Student: The target is Sjogren's syndrome/scleroderma autoantigen 1 from Thermoproteota, possibly just one domain of it.

Its sequence is: MSGVDRQLALKKMSELLRAGATMLSETCPICGLPLFKLKSGEVVCPIHGRIFIARTEEEVAEASTLSVLTELEKAASAEISKFVKALRSGDIGNDPTALRTLAAWLDIIERVERIKQYLQQGGEKPRGKS

The starting minibinder, 89 residues long, is: NKLEELRDMFELFLELFETLLESLAESGKSVEEKASDFRDAFYELERGTRAQYRRQFPDDLNDPEFYRVFRRVQRRFRRIFRRFLRRLQ

Where do they meet?

Tutor: The binder's first helix lies mainly against a target helix carrying R6, L10, M13, S14, L17 and R18. Its second helix meets the target loop from T22 to E26, and both reach target P34. All structures and binding outcomes here are computed, not measured.

Student: The first trial is F13I. Binder F13 rests against target M23 and P34. Is it worth synthesizing for tighter binding?

Tutor: Likely yes: predicted binding improves, and this becomes the running best. I13 keeps M23 but leaves P34, and binder Q52 loses its hydrogen bond to target E26. A smaller hydrophobic side chain may fit more easily, though the contacts don't explain the gain.

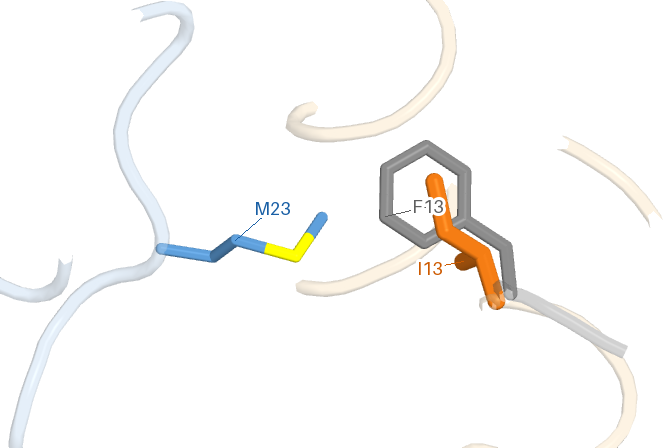
F13I beside target M23, with the old side chain gray, the new one orange and target residues blue. Dashes in these pictures mark polar contacts in a single prediction; the discussion ignores those that don't recur across predictions.

Student: Next is T19W+R47Y. Binder T19 grazes target L10 and S14, while R47 hydrogen-bonds to the target's M23 backbone. Does this disrupt association?

Tutor: Yes, severely, in the prediction. No reliable binding arrangement emerges. Tryptophan may crowd the target helix, or tyrosine may forfeit the hydrogen bond; the two can't be separated.

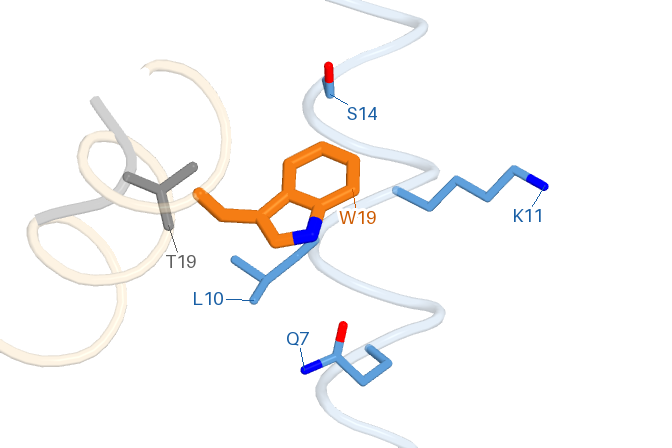
T19W with target Q7, L10, K11 and S14.

Student: In L20Q+R55D, binder L20 contacts target L17 and R18, and R55 lies along target S25 and E26, forming a salt bridge with the latter. Is binding preserved, improved or reduced?

Tutor: Predicted binding is greatly reduced, and the binder's placement becomes uncertain. Glutamine makes a hydrophobic contact polar, and aspartate brings negative charge toward E26. Either could be responsible.

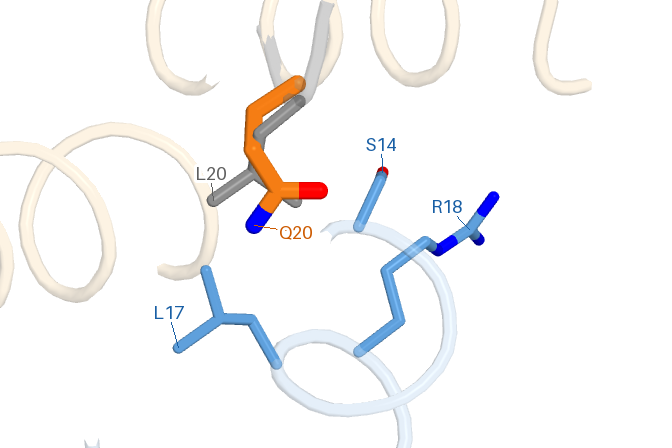
L20Q with target S14, L17 and R18.

Student: Binder L16 sits against target M13, S14 and L17. Does L16I raise, lower or preserve binding?

Tutor: It lowers predicted binding sharply. I16 keeps only M13, and the binder shifts, gaining some contacts but losing others, including binder E44's hydrogen bond to target M23. Its K29 also nears target R18, a like charge. The wider rearrangement may matter more than the local loss.

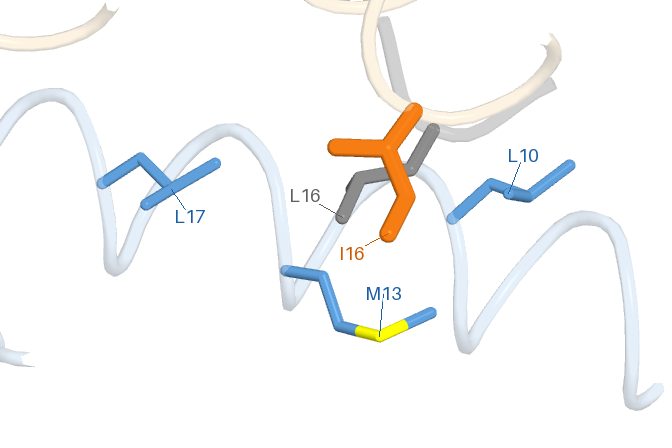
L16I with target L10, M13 and L17.

Student: Binder L12 leans on target M13. Is L12E likely to make the binder stickier?

Tutor: No, it is predicted to be far less sticky, with no dependable placement. Burying a carboxylate against methionine probably costs too much, since the charge gives up water and gains no partner.

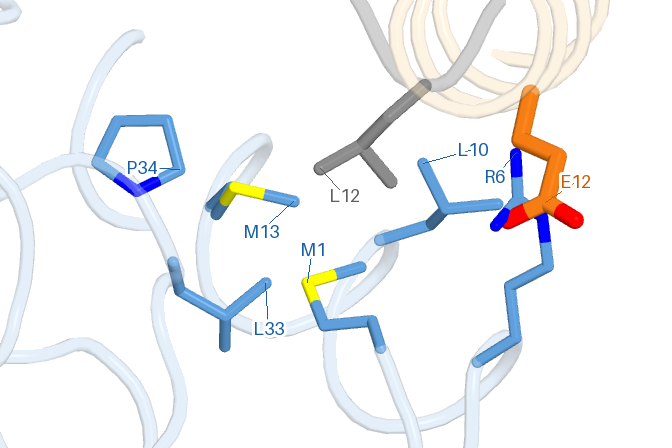
L12E with target R6, L10, M13 and L33.

Student: Binder Q52 touches target S25 and hydrogen-bonds to the backbone of target L24 and S25. Is Q52E worth making?

Tutor: No, predicted binding is much worse, and no clear complex forms. Glutamate has nearly the same shape, but its charge may be unwelcome near backbone carbonyls and the target's acidic E26.

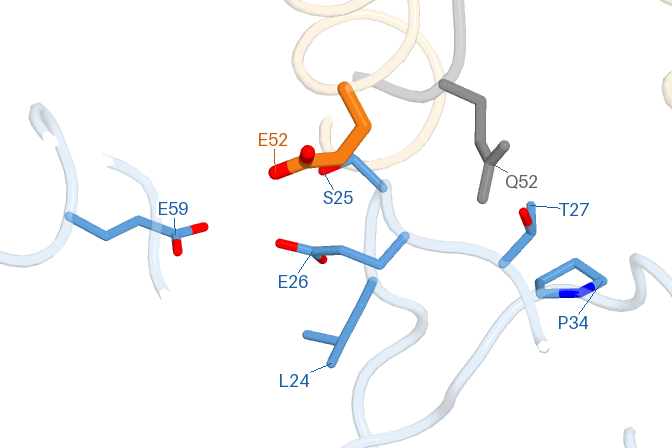
Q52E with target L24, S25, E26 and P34.

Student: R55L replaces the binder arginine that meets target S25 and pairs with E26. Does it disrupt association?

Tutor: Yes, the predicted loss is large, and the docking is unresolved. Leucine can make neither salt bridges nor side-chain hydrogen bonds, so it probably suits this polar stretch poorly.

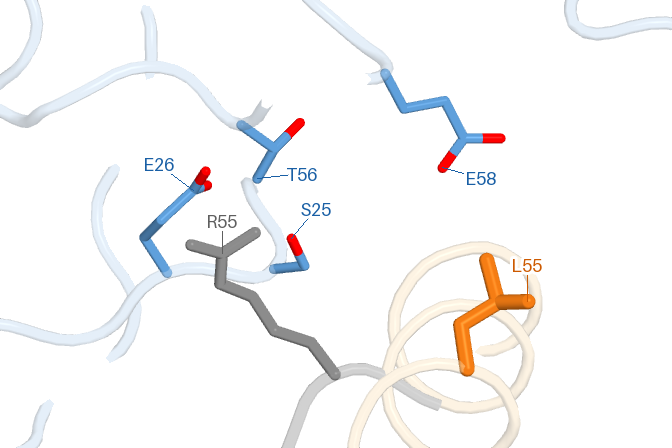
R55L with target S25 and E26.

Student: Consider E15L+L16K. Binder E15 touches target L10 and forms a salt bridge with R6, while L16 contacts target M13, S14 and L17. What happens to binding?

Tutor: It is predicted to fall steeply, with no trustworthy arrangement. The pair removes a charge partner and puts lysine against a largely hydrophobic patch. Both are plausible causes.

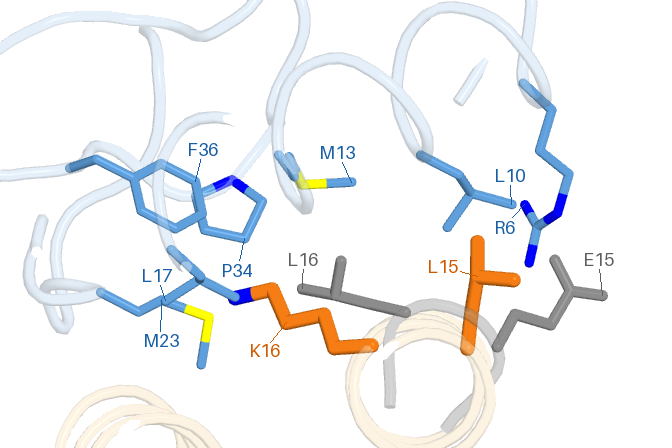
E15L+L16K with target R6, L10, M13 and L17.

Student: Binder E11 only brushes target R6. Does E11Q raise, lower or preserve binding?

Tutor: It lowers computed binding greatly. Q11 still brushes R6, but the binder moves. Weaker attraction to the arginine might contribute, though so faint a contact doesn't explain so large a drop.

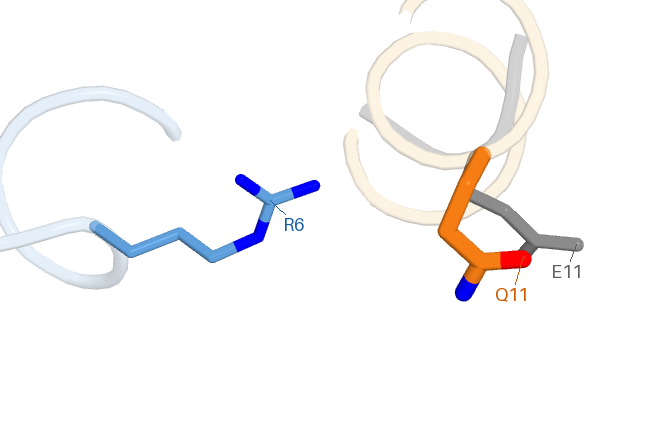
E11Q with target R6.

Student: In L12M+L16V, binder L12 touches target M13, and L16 touches M13, S14 and L17. Is the result stickier?

Tutor: No, far less sticky in the model. M12 meets target R6 and L33 instead. V16 contacts target L10 and M13, with a backbone hydrogen bond to S14. Both remain hydrophobic, which suggests shape matters too, but neither can be blamed alone.

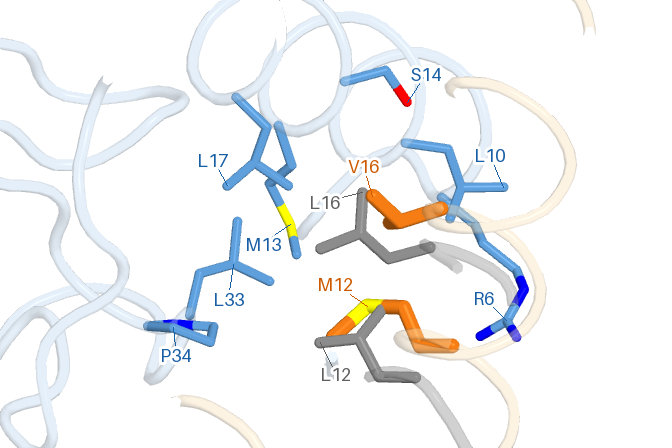
L12M+L16V with target R6, L10, M13, S14 and L33.

Student: Binder R50 has no consistent contact with the target. Is R50Q worth synthesizing?

Tutor: Probably not; predicted binding looks unchanged. Q50 makes no lasting contact either, which likely explains the tolerance. The running best still carries only F13I.

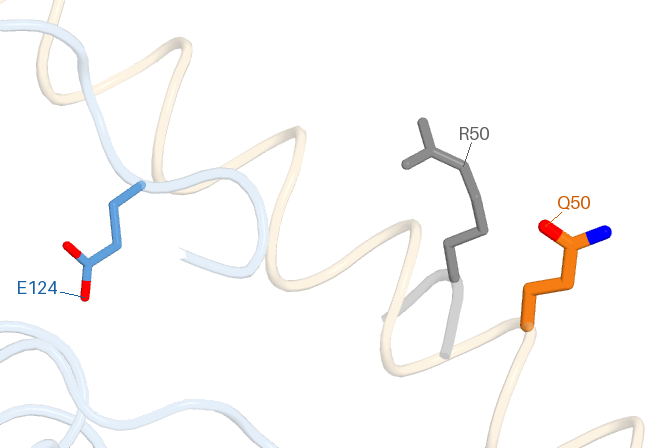
R50Q with target E124.

Student: Next is Q52L+F57Y. Binder Q52 hydrogen-bonds to the target's L24 and S25 backbone, while F57 makes no steady contact. Is association disrupted?

Tutor: No, it is predicted to be promoted, and both substitutions join the running best. L52 settles against target P34, binder S23 gains a backbone hydrogen bond to target R18, and Y57 stays off the interface. Hydrophobic packing on proline may outweigh the lost hydrogen bonds, although neither substitution is tested alone.

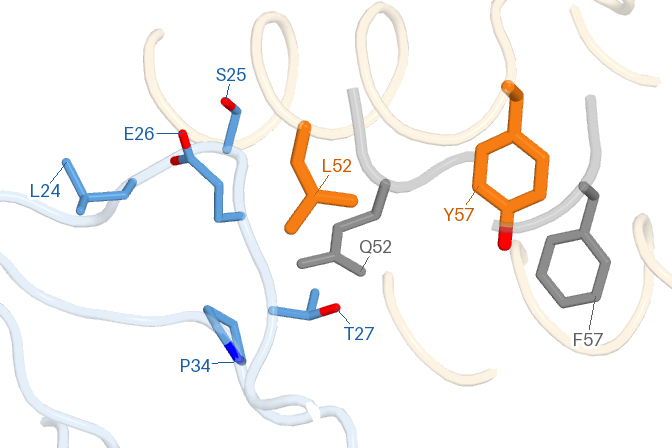
Q52L+F57Y with target L24, S25, E26 and P34.

Student: Binder E44 lies against target T22 and hydrogen-bonds to the M23 backbone. How does binding fare with E44I?

Tutor: It is greatly reduced in the prediction. I44 only skims target L17 and M23. Binder R47 loses its bond to M23 too, while binder S23 loses its backbone bond, and L24 its packing, with target R18. Glutamate probably anchors the loop in a way isoleucine cannot.

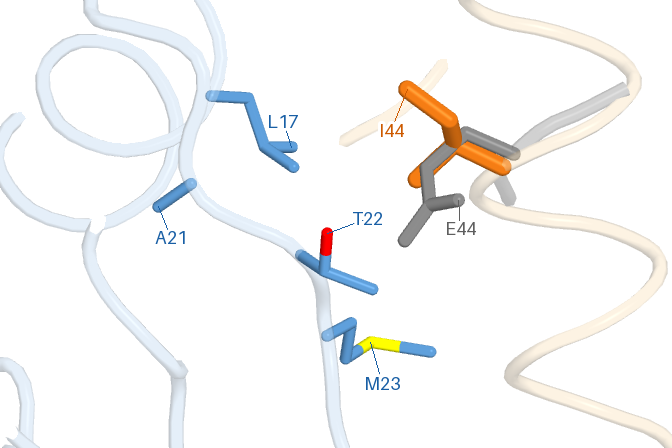
E44I with target L17, A21, T22 and M23.

Student: L12E returns on the new running best, where binder L12 contacts target M1, R6, L10 and M13. Does it raise, lower or preserve binding?

Tutor: Again it lowers predicted binding drastically, leaving the placement uncertain. Even nearby R6 apparently cannot compensate for a charge among hydrophobic side chains.

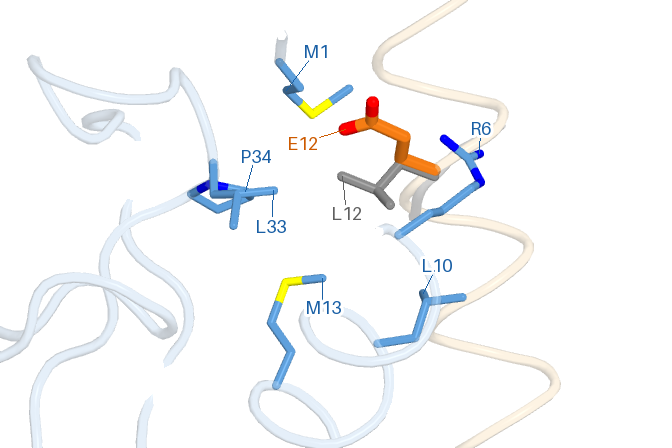
L12E with target M1, R6, L10 and M13.

Student: Binder R55 now lies along target S25 and E26 without a salt bridge. Is R55N likely to be stickier?

Tutor: No, predicted binding is about the same, so it isn't kept. N55 touches S25 and hydrogen-bonds to its backbone. An uncharged polar residue seems sufficient here, though leucine and aspartate were tried on an earlier design.

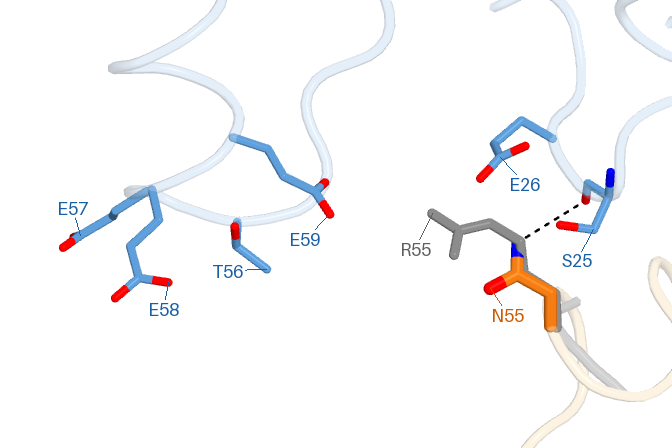
R55N with target S25 and E26.

Student: In L16T+V73T, binder L16 contacts target M13, S14 and L17, while V73, on the third helix, has no regular contact. Is it worth making?

Tutor: Probably not; computed binding hardly changes, and the running best stays. T16 keeps M13 and S14, and T73 remains uninvolved. Binder T19 gains target L10, and binder Q56 gains target T27, perhaps compensating for L17. Threonine branches like isoleucine and valine, so branching alone can't explain their results; the surrounding design may matter.

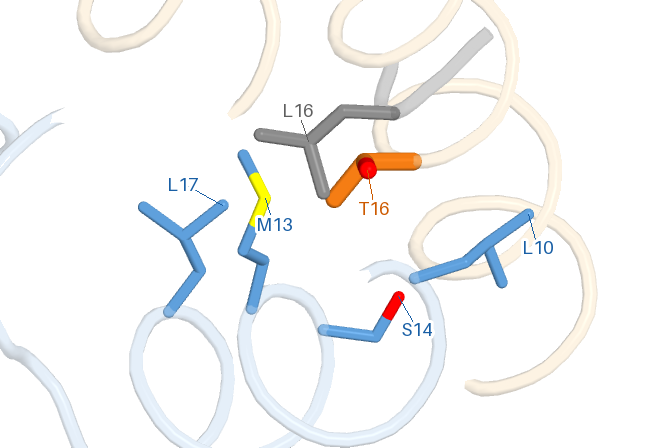
L16T with target L10, M13, S14 and L17.

Student: What about T19E+E44V? Binder T19 grazes target L10 and S14, and E44 holds target T22 and the M23 backbone. Does it disrupt association?

Tutor: Yes, strongly, by prediction. E19 merely brushes target L10, and V44 target L17. Binder M9 and Q56 pick up target M1 and T27, but the same contacts with M23 and R18 vanish as with E44I. That resemblance points to position 44, without clearing T19E.

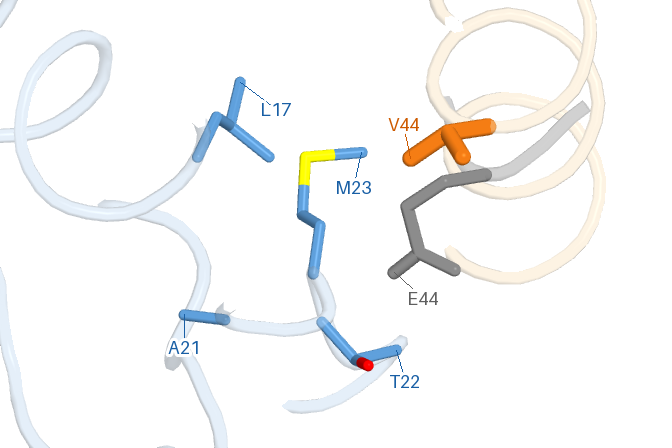
E44V with target L17, A21, T22 and M23.

Student: Binder R54 makes only glancing contact with target Q121. With R54Y, is binding preserved, improved or reduced?

Tutor: It is predicted to be preserved, and the substitution isn't kept. Y54 finds no steady partner, suggesting a peripheral position. Binder L52 also loses target P34, so that contact may not be essential.

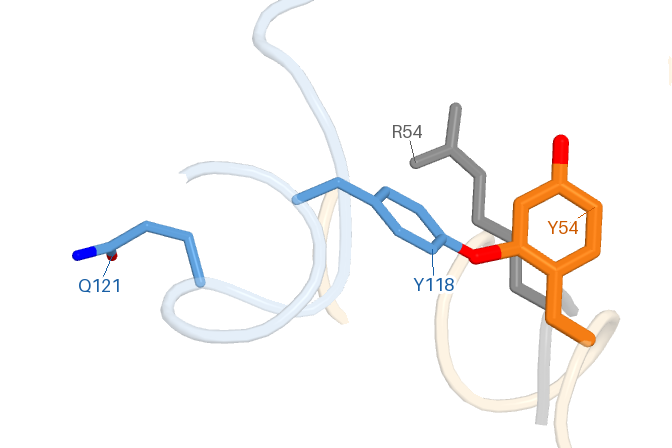
R54Y with target Y118 and Q121.

Student: Which design is best overall?

Tutor: F13I+Q52L+F57Y, which has a confidently modelled interface and far better predicted binding than the start.

Its sequence is: NKLEELRDMFELILELFETLLESLAESGKSVEEKASDFRDAFYELERGTRALYRRQYPDDLNDPEFYRVFRRVQRRFRRIFRRFLRRLQ

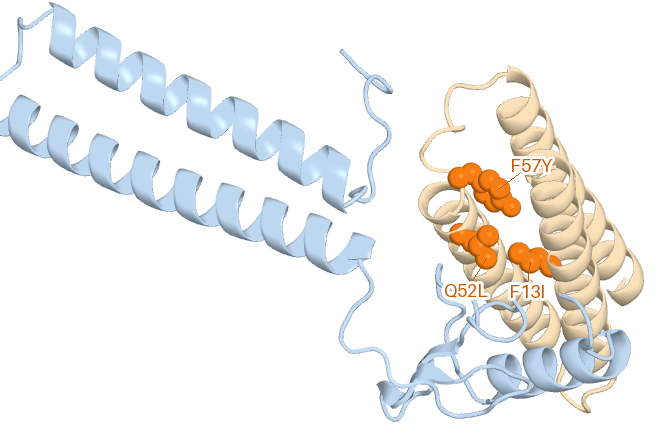
The final complex, with the target pale blue, the binder pale orange and side chains differing from the start as orange spheres.

Student: So what does this target want from a binder?

Tutor: The predictions favor hydrophobic side chains at binder positions 12, 13, 16 and 20, facing target L10, M13, L17 and M23. They favor leucine at 12 and isoleucine over phenylalanine at 13. Leucine is the safest choice at 16, although threonine is tolerated in one combination.

Around that core, they favor E44 bonding to the target's M23 backbone and E11 near target R6. Binder E15, L20 and R47 are sensible to keep, though each is changed only in a pair. Position 52 does best as leucine, alongside Y57, and 55 suits arginine or asparagine, while 50 and 54 look permissive.

The predictions argue against negative charge at binder positions 12 and 52, isoleucine at 16, leucine at 55, and hydrophobic replacements for E44.